Interviewer: An aspartate sits beside a cysteine in an exposed loop at this site, and a helix nearby offers more side chains. The target is an IrrE N-terminal-like domain-containing protein: MDATTMPLANINKIKHDFPDLNFEKGETFSWDPNSRTIYYEKLSSKQDLAQLLHEIAHAKLDHKNYQRDIQLIDIERSAWEYAINDLAPKYSLKLKMDDSAIQEFLDSYRDWLHKRSLCPQCDAVGLQKDNATYRCLSCSTEWRVNQAKSCQLKRYQIK

The starting antibody Fv, numbered sequentially along each chain, is: VH: EVKLVESGGGLVKPGGSLKLSCAASGFTFSDYSMSWVRQTADKRLEWVASISRKGGTHYSGSVKGRFTISRDIARNILYLQMSSLRSEDTAMYYCARLSPGGPDNAHWGQGTLVTVSS VL: DVVVTQTPLSLPVSLGDQASISCRSSEVLDLPLYRTYFEWYLQKPGQSPKLLIYKARKRAPGVPDRFSGSGSGTDFTLKISRVEAEDLGVYYCFDSLRVPYKFGGGTKLEIK

Predicted complex (target, then binder):
Amino acid sequence: MDATTMPLANINKIKHDFPDLNFEKGETFSWDPNSRTIYYEKLSSKQDLAQLLHEIAHAKLDHKNYQRDIQLIDIERSAWEYAINDLAPKYSLKLKMDDSAIQEFLDSYRDWLHKRSLCPQCDAVGLQKDNATYRCLSCSTEWRVNQAKSCQLKRYQIK
Amino acid sequence: EVKLVESGGGLVKPGGSLKLSCAASGFTFSDYSMSWVRQTADKRLEWVASISRKGGTHYSGSVKGRFTISRDIARNILYLQMSSLRSEDTAMYYCARLSPGGPDNAHWGQGTLVTVSS
Amino acid sequence: DVVVTQTPLSLPVSLGDQASISCRSSEVLDLPLYRTYFEWYLQKPGQSPKLLIYKARKRAPGVPDRFSGSGSGTDFTLKISRVEAEDLGVYYCFDSLRVPYKFGGGTKLEIK
């Protein structure tokens, strides 16, 4: 994505194009499923527009809270697929799933999920058995994890 | 500079035993998972065993129960104790820092040859 | 057990050709990591294997940009846009999702 190019649309045009969606200015681009509100910041680049379209995709797909960590990466990937195929062409924006910026975005979720899934006993990968509990595929150790992606990861061995 | 140097290979009869060593330098040995990977004459690669940073061990099904991976953190040495050797264990054995998913990067030694023959 | 199927086993080329190598993993576990934990190695004659691509698409340090990796899930591809003489050797893919780890069977890239 070429950050030196002026954005193809301003926020007022985007609000006009999606009159059934709620937009509020915030500190980041985000989607809040509880208030059904898209938060946006200043559109300064093609990457900013791409990120806003990603959040609009969450709204269009009616994405909600998730129960298991793997659902989060599927939710985020699906929002990029929708933004790429259904939204970006309307703004003459060419995006591909293999774009480095999009894959770096997805990699932040993959790295977070990977760290949560590592067994504190043997470092093998585990599977999530419920909302906050993992079990090791190799040694059957179980552990809890904290929920927030924005917080330092903490793992609490149960067994 | 990361360096991995294998030793201890040689000719051994079926049913015999052999202990491989890998001297590691250029990195903090205890911060990484370490592995043995072997390559047969047909150039196929097979992961053999790994030991995690915390000492957890994992083995391929073909060697489980016959081989033991271990390490000496103080001396930066990785070991592979091989027992009940078979002709199909004949291969070049590599010491490797595989580091899946990271740019801190796969490094392989030059290998040590193990030949299992009557 | 996980099986990694690599095709083709032999790939004869002329210098300057595009080359493409494919791998498929039989891994079916619903793991958040399996989408990209896949690597590509090149072993040149007389050398140990060297990492080319990690996390399916990221080039290792020093790897030329004519090498590109793609794919997610179970299907992965390595492409060389213009083959050079230094690219000849055997290519291996590697499913690094979880132990036990599995290599593909190898693809020998050689001159026609």
């Amino acid at each position: 994505m070429d950050a030196t190019t002026m954005p193809l649309a301003n926020i007022n045009k985007i609000k006009h194009d999606f009159p059934d969606l709620n937009f509020e200015k915030g500190e980041t681009f985000s989607w809040d499923p509880n208030s059904r509100t898209i938060y946006y910041e200043k559109l300064s680049s093609k990457q900013d527009l791409a990120q806003l379209l990603h959040e609009i995709a969450h709204a269009k797909l009616d994405h909600k809270n998730y129960q298991r960590d793997i659902q989060l990466i599927d939710i985020e990937r699906s929002a990029w697929e929708y933004a790429i195929n259904d939204l970006a062409p309307k703004y003459s924006l060419k995006l591909k799933m293999d774009d480095s910026a999009i894959q770096e975005f997805l990699d932040s979720y993959r790295d977070w999920l990977h760290k949560r899934s590592l067994c504190p006993q043997c470092d093998a990968v585990g599977l999530q058995k419920d909302n906050a509990t993992y079990r090791c595929l190799s040694c059957s150790t179980e552990w809890r994890v904290n929920q927030a992606k924005s917080c330092q990861l903490k793992r609490y061995q149960i067994k | 500079e990361v360096k991995l140097v294998e030793s201890g290979g040689g000719l051994v009869k079926p049913g015999g035993s052999l202990k491989l060593s890998c001297a590691a330098s250029g990195f903090t040995f205890s911060d990484y998972s370490m592995s043995w990977v072997r390559q047969t004459a047909d150039k196929r690669l097979e992961w053999v065993a790994s030991i995690s940073r915390k000492g957890g061990t994992h083995y391929s099904g073909s060697v489980k129960g016959r081989f033991t991976i271990s390490r000496d953190i103080a001396r930066n040495i990785l070991y592979l104790q091989m027992s009940s050797l078979r002709s199909e264990d004949t291969a070049m054995y590599y010491c490797a820092r595989l580091s899946p998913g990271g740019p801190d990067n796969a490094h392989w030694g030059q290998g040590t040859l193990v030949t299992v023959s009557s | 057990d996980v099986v990694v199927t690599q095709t083709p086993l032999s790939l004869p080329v002329s210098l300057g050709d595009q080359a493409s190598i494919s791998c498929r993993s039989s891994e079916v576990l619903d793991l958040p990591l399996y989408r990209t934990y896949f690597e590509w190695y090149l072993q040149k004659p007389g050398q140990s294997p060297k990492l080319l691509i990690y996390k399916a698409r990221k080039r290792a340090p020093g790897v030329p940009d004519r090498f590109s990796g793609s794919g997610s899930g179970t299907d992965f591809t390595l492409k060389i846009s213009r083959v050079e003489a230094e690219d000849l050797g055997v290519y291996y893919c590697f499913d690094s999702l979880r132990v036990p780890y599995k290599f593909g069977g190898g693809t020998k890239l050689e001159i026609k």

Designer: All structures and effects here are computed by comparing predicted interfaces, and none is measured. Each mutant is built on the reference, the best design so far.

Interviewer: VL Y37, in CDR-L1, rests against target H114. Is predicted binding weaker or stronger with Y to A at position 37?

Designer: Much weaker, and the complex has no reliable placement. Alanine is probably too short to cover the histidine ring.

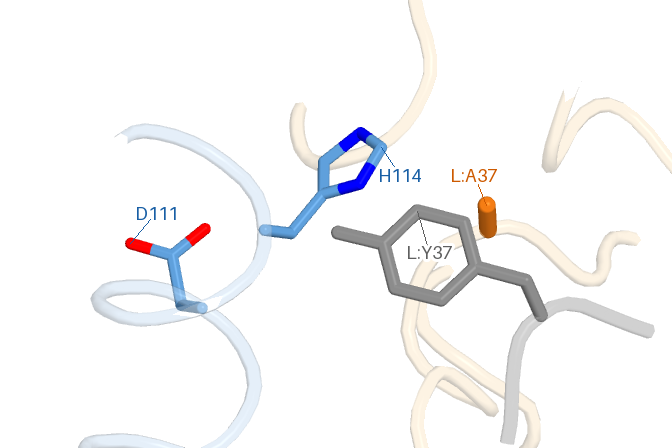
VL Y to A at position 37 near target D111 and H114, with the old side chain gray, the new orange and target residues blue. Throughout, dashed lines are the polar contacts of just the one model drawn; some don't hold up in repeat predictions, and the text doesn't count them.

Interviewer: Take S to P at VH position 52 and L to P at VL position 97. The serine lies against target D123, and the leucine grazes V125. Does this mutant bind less well in the prediction?

Designer: Yes, less well, with no dependable pose. Proline restricts the backbone and could distort either loop.

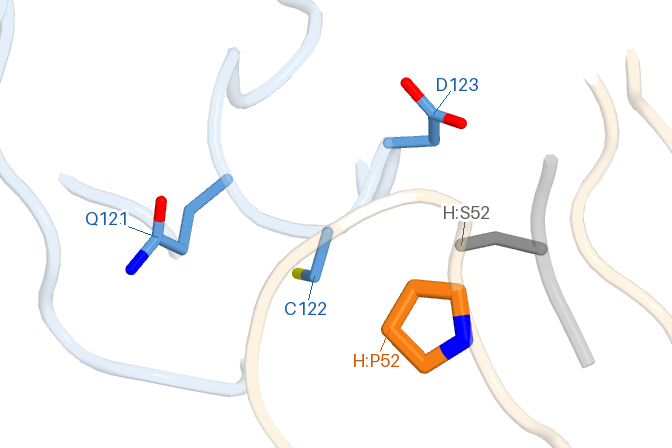
VH S to P at position 52 near target Q121, C122 and D123.

Interviewer: In VL, L to Q at position 29 comes with L to D at position 33. The first leucine brushes target L137, the second V125 and the helix from R110 to S117. Should I worry?

Designer: No, predicted binding is about the same, and the reference stays. VL Q29 has no consistent contact, and D33 only skims target R110. Apparently neither leucine contributes much.

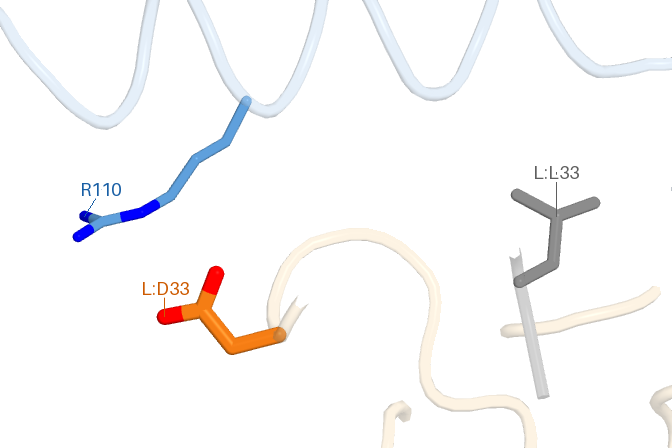
VL L to D at position 33 near target R110, with the old binder overlaid on the new pose.

Interviewer: Now H to D at VH position 58, with T to E at position 36 and R to I at position 57 in VL. The histidine grazes target C122, A124 and S138, the threonine meets R110, and the arginine hydrogen-bonds to Q103. Weaker or stronger?

Designer: Far weaker, by prediction, and the pose is uncertain. Adding acids and removing an arginine may suit the target's D107 and D111 poorly, but no mutation is isolated.

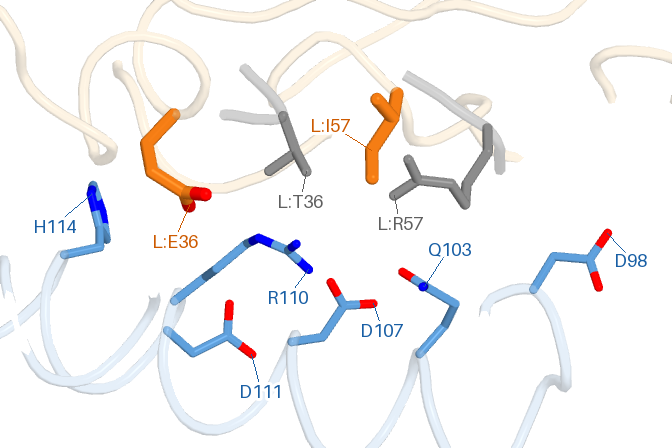
VL R to I at position 57 and T to E at position 36 near target Q103, D107, R110 and D111.

Interviewer: Does T to D at VL position 36 alone, against target R110, bind less well than the reference?

Designer: Yes, it is predicted to, and no trustworthy pose emerges. An acid beside arginine looks attractive, but nearby target acids may repel it.

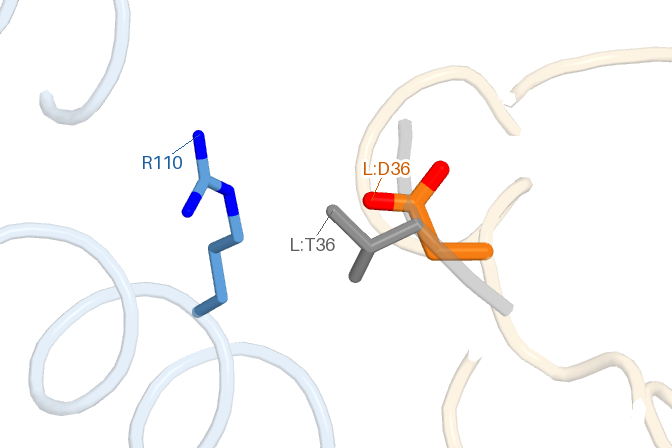
VL T to D at position 36 near target R110.

Interviewer: This VL mutant has L to F at position 33, Y to L at position 37 and R to L at position 98. The old residues respectively skim the target helix, rest on H114 and contact L137. Could that wreck binding?

Designer: No, predicted binding improves, and all three enter the reference. VL L37 keeps target H114, L98 meets V125, and F33 has no stable contact. Leucine plausibly suits that nonpolar valine, though the credit belongs to the set.

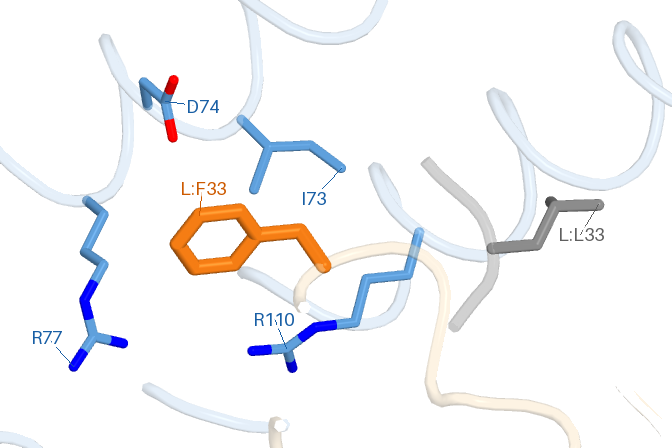
VL L to F at position 33 near target I73, D74, R77 and R110, with the old binder overlaid on the new pose.

Interviewer: In CDR-H2, VH R53 forms a salt bridge with target D123, and VH G56 just reaches Q121. Weaker or stronger with R to M at position 53 and G to L at position 56?

Designer: Weaker, in the model. The methionine still touches target D123, the leucine meets Q121, C122 and C139, and VL L98 gains L137. The added packing apparently cannot replace the charge pair.

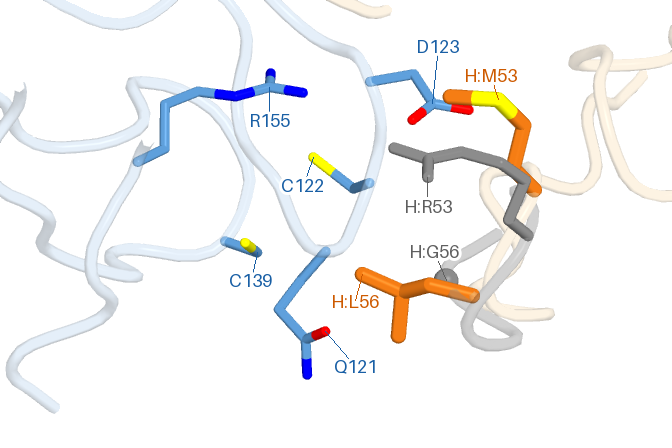
VH G to L at position 56 and R to M at position 53 near target Q121, C122, D123 and C139.

Interviewer: VL K55, in CDR-L2, makes a salt bridge with target D111. Does K to H at position 55 bind less well?

Designer: Yes, predicted binding falls sharply, leaving no credible pose. Histidine is shorter and mostly neutral, so it probably cannot keep the bridge.

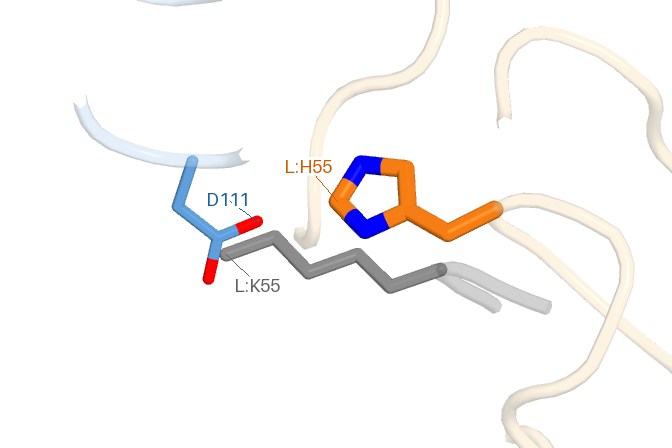
VL K to H at position 55 near target D111.

Interviewer: I'm worried about G to A at VH position 56 with R to N at VL position 57. The glycine grazes target Q121, and the arginine now bridges to D107, close to R110. Should I be?

Designer: No, binding is predicted to improve, and both join the reference. VH A56 packs against target C122, while VL N57 has no lasting contact. The pose shifts, bringing VL P32 onto target L113 and VL F33 onto R110 and H114. The new methyl, relief of repulsion between arginines, or both could be responsible.

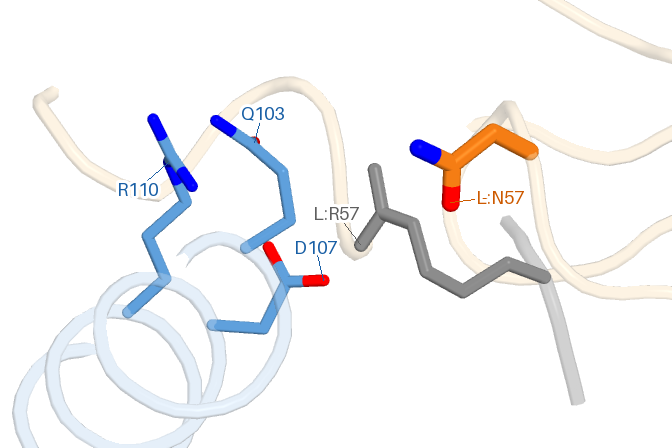
VL R to N at position 57 near target Q103, D107 and R110.

Interviewer: Consider S to A at position 52 and R to A at position 53 in VH, plus L to G at VL position 37. The serine hydrogen-bonds to target Q121's backbone, the arginine holds D123, and the leucine covers H114. Weaker or stronger?

Designer: The prediction is much weaker, with no settled pose. Trimming these side chains likely loosens the hold on both loop and helix.

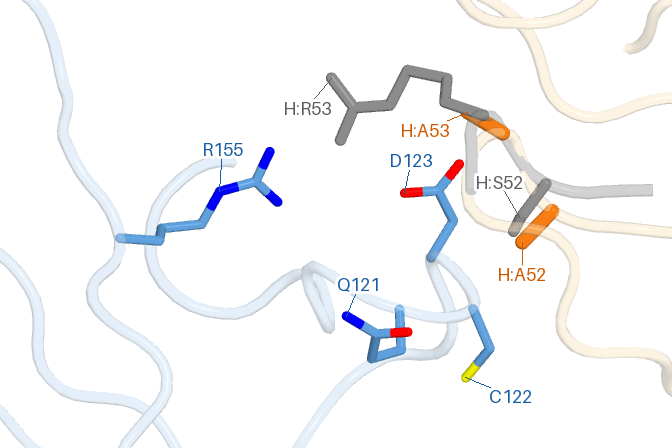
VH S to A at position 52 and R to A at position 53 near target Q121, C122 and D123.

Interviewer: VL L31 contacts target L127, and VL F33 nestles among R110, L113, H114, S117 and V125. Does L to S at position 31 with F to W at position 33 bind less well?

Designer: Yes, far less well in the model, which cannot place it reliably. Serine may give up hydrophobic packing, or tryptophan may overfill the space.

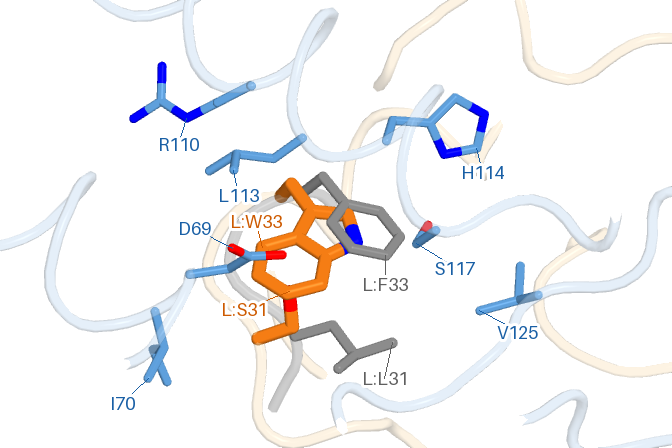
VL F to W at position 33 and L to S at position 31 near target R110, L113, H114 and V125.

Interviewer: VH K54 leans on target Q121. Should K to G at position 54 concern me?

Designer: Yes, predicted binding worsens. Glycine keeps no regular contact, and VH R53 loses its packing on target D123. The lysine may help steady CDR-H2.

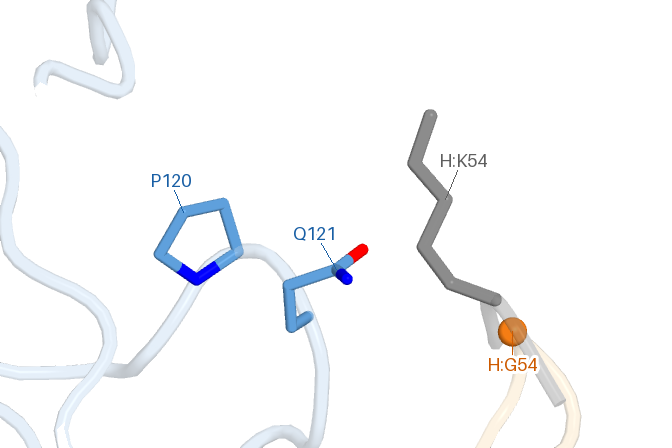
VH K to G at position 54 near target P120 and Q121.

Interviewer: VH R53 holds target D123 through packing, a backbone hydrogen bond and the salt bridge, though target R155 is close. Weaker or stronger with R to N at position 53?

Designer: Much weaker, as computed. Asparagine hardly reaches D123. Together with the methionine and alanine mutants, this suggests that length and positive charge both matter.

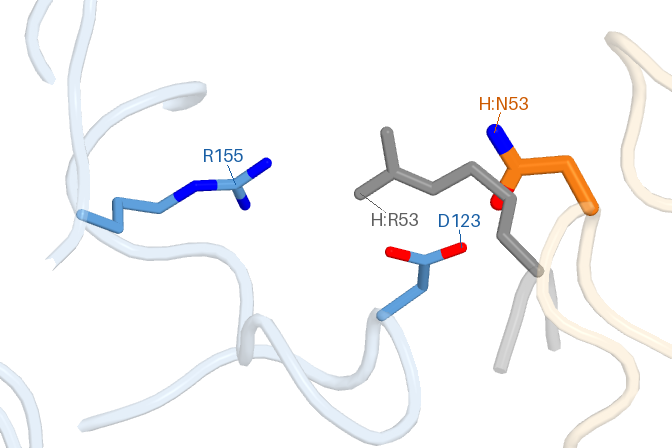
VH R to N at position 53 near target D123 and R155.

Interviewer: In CDR-H3, VH P100 only brushes target H114. Does P to I at position 100 bind less well?

Designer: No, it is predicted to bind better and becomes the reference. Isoleucine packs against target D123. VL T36 gains packing and a hydrogen bond with H114, and VL K55 gains packing on D111. Replacing proline may let both chains seat more closely.

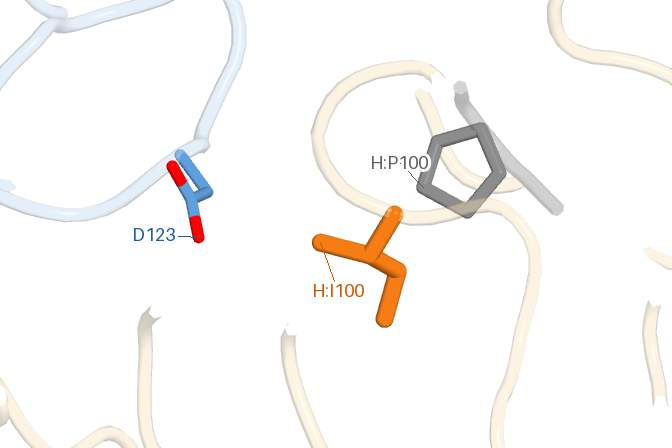
VH P to I at position 100 near target D123.

Interviewer: VL R35 bridges to target D107 while lying against the like-charged R110. Is R to I at position 35 a worry?

Designer: Yes, predicted binding drops steeply. Isoleucine contacts target V125 instead, and VL T36 loses R110 and H114. The salt bridge probably holds CDR-L1 along the helix.

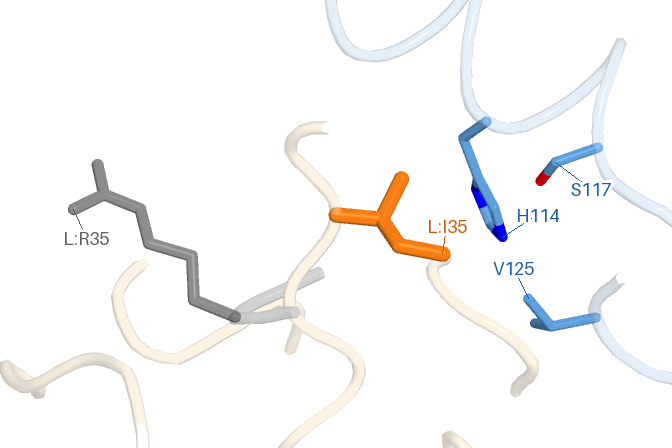
VL R to I at position 35 near target H114, S117 and V125, with the old binder overlaid on the new pose.

Interviewer: VH G101 lightly touches target L118 and D123. Weaker or stronger with G to H at position 101?

Designer: Predicted weaker. Histidine packs on target D123, but VL P32 loses D69 and VL K55 loses its packing on D111. The bulk may nudge VL out of place.

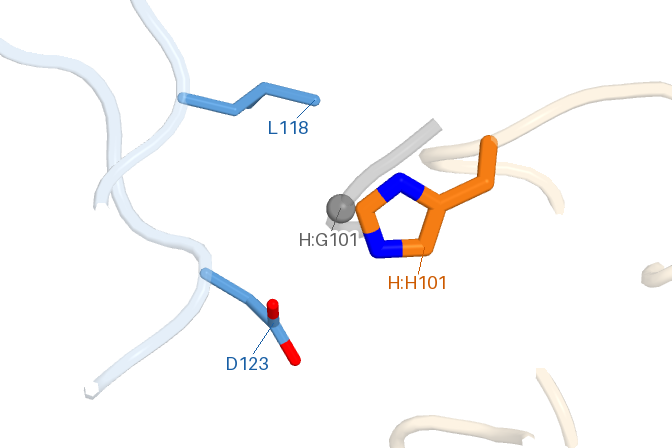
VH G to H at position 101 near target L118 and D123.

Interviewer: VL P32 sits against target D69, I70 and L113, and VL K55 pairs with D111. Does P to D at position 32 with K to H at position 55 bind less well?

Designer: Yes, by a large predicted margin. The aspartate finds no steady partner, and the histidine meets target H114. As the pose moves, VL F33 trades R110, L113 and H114 for I70, VL Y34 reaches D69, and VH S33 reaches D123. The histidine mutation is already very costly alone in an earlier reference, so the aspartate's share is unclear.

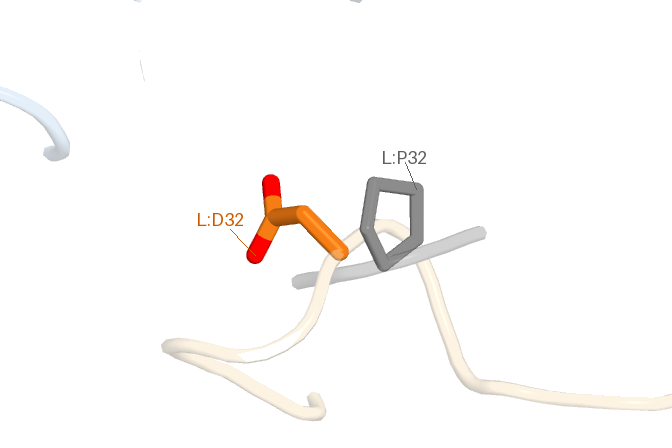
VL P to D at position 32, with the old binder overlaid on the new pose and no target residue close enough to draw.

Interviewer: Which design comes out best?

Designer: The one carrying VH A56 and I100 with VL F33, L37, N57 and L98. Its predicted binding is far better than the start's, with moderate confidence in the interface: VH: EVKLVESGGGLVKPGGSLKLSCAASGFTFSDYSMSWVRQTADKRLEWVASISRKGATHYSGSVKGRFTISRDIARNILYLQMSSLRSEDTAMYYCARLSIGGPDNAHWGQGTLVTVSS VL: DVVVTQTPLSLPVSLGDQASISCRSSEVLDLPFYRTLFEWYLQKPGQSPKLLIYKANKRAPGVPDRFSGSGSGTDFTLKISRVEAEDLGVYYCFDSLLVPYKFGGGTKLEIK

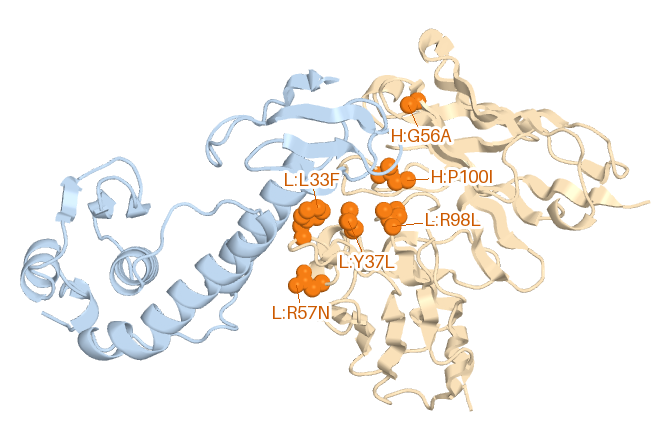
The final complex, with the target pale blue, the binder pale orange and side chains that differ from the start as orange spheres.

Interviewer: What does this target want from a binder?

Designer: The predictions favor long, positive side chains facing its aspartates: VH R53 at D123, VL K55 at D111 and VL R35 at D107, which VL K58 also pairs with. Around the target's Q121 to D123 loop, they favor VH S52 for a hydrogen bond, with K54, a small A56 and I100 for packing.

On the helix, VL T36 hydrogen-bonds to target H114, flanked by the hydrophobic VL F33 and L37. Nonpolar VL L31, P32, L97 and L98 cover target L127, I70, V125 and L137 respectively, though their individual contributions are unresolved.

The predictions argue against neutralizing VH R53, VL R35 or VL K55, an acid at VL position 36, tiny residues at VL position 37 or VH position 54, and histidine's bulk at VH position 101. They favor extra packing only where the hold on both loop and helix survives.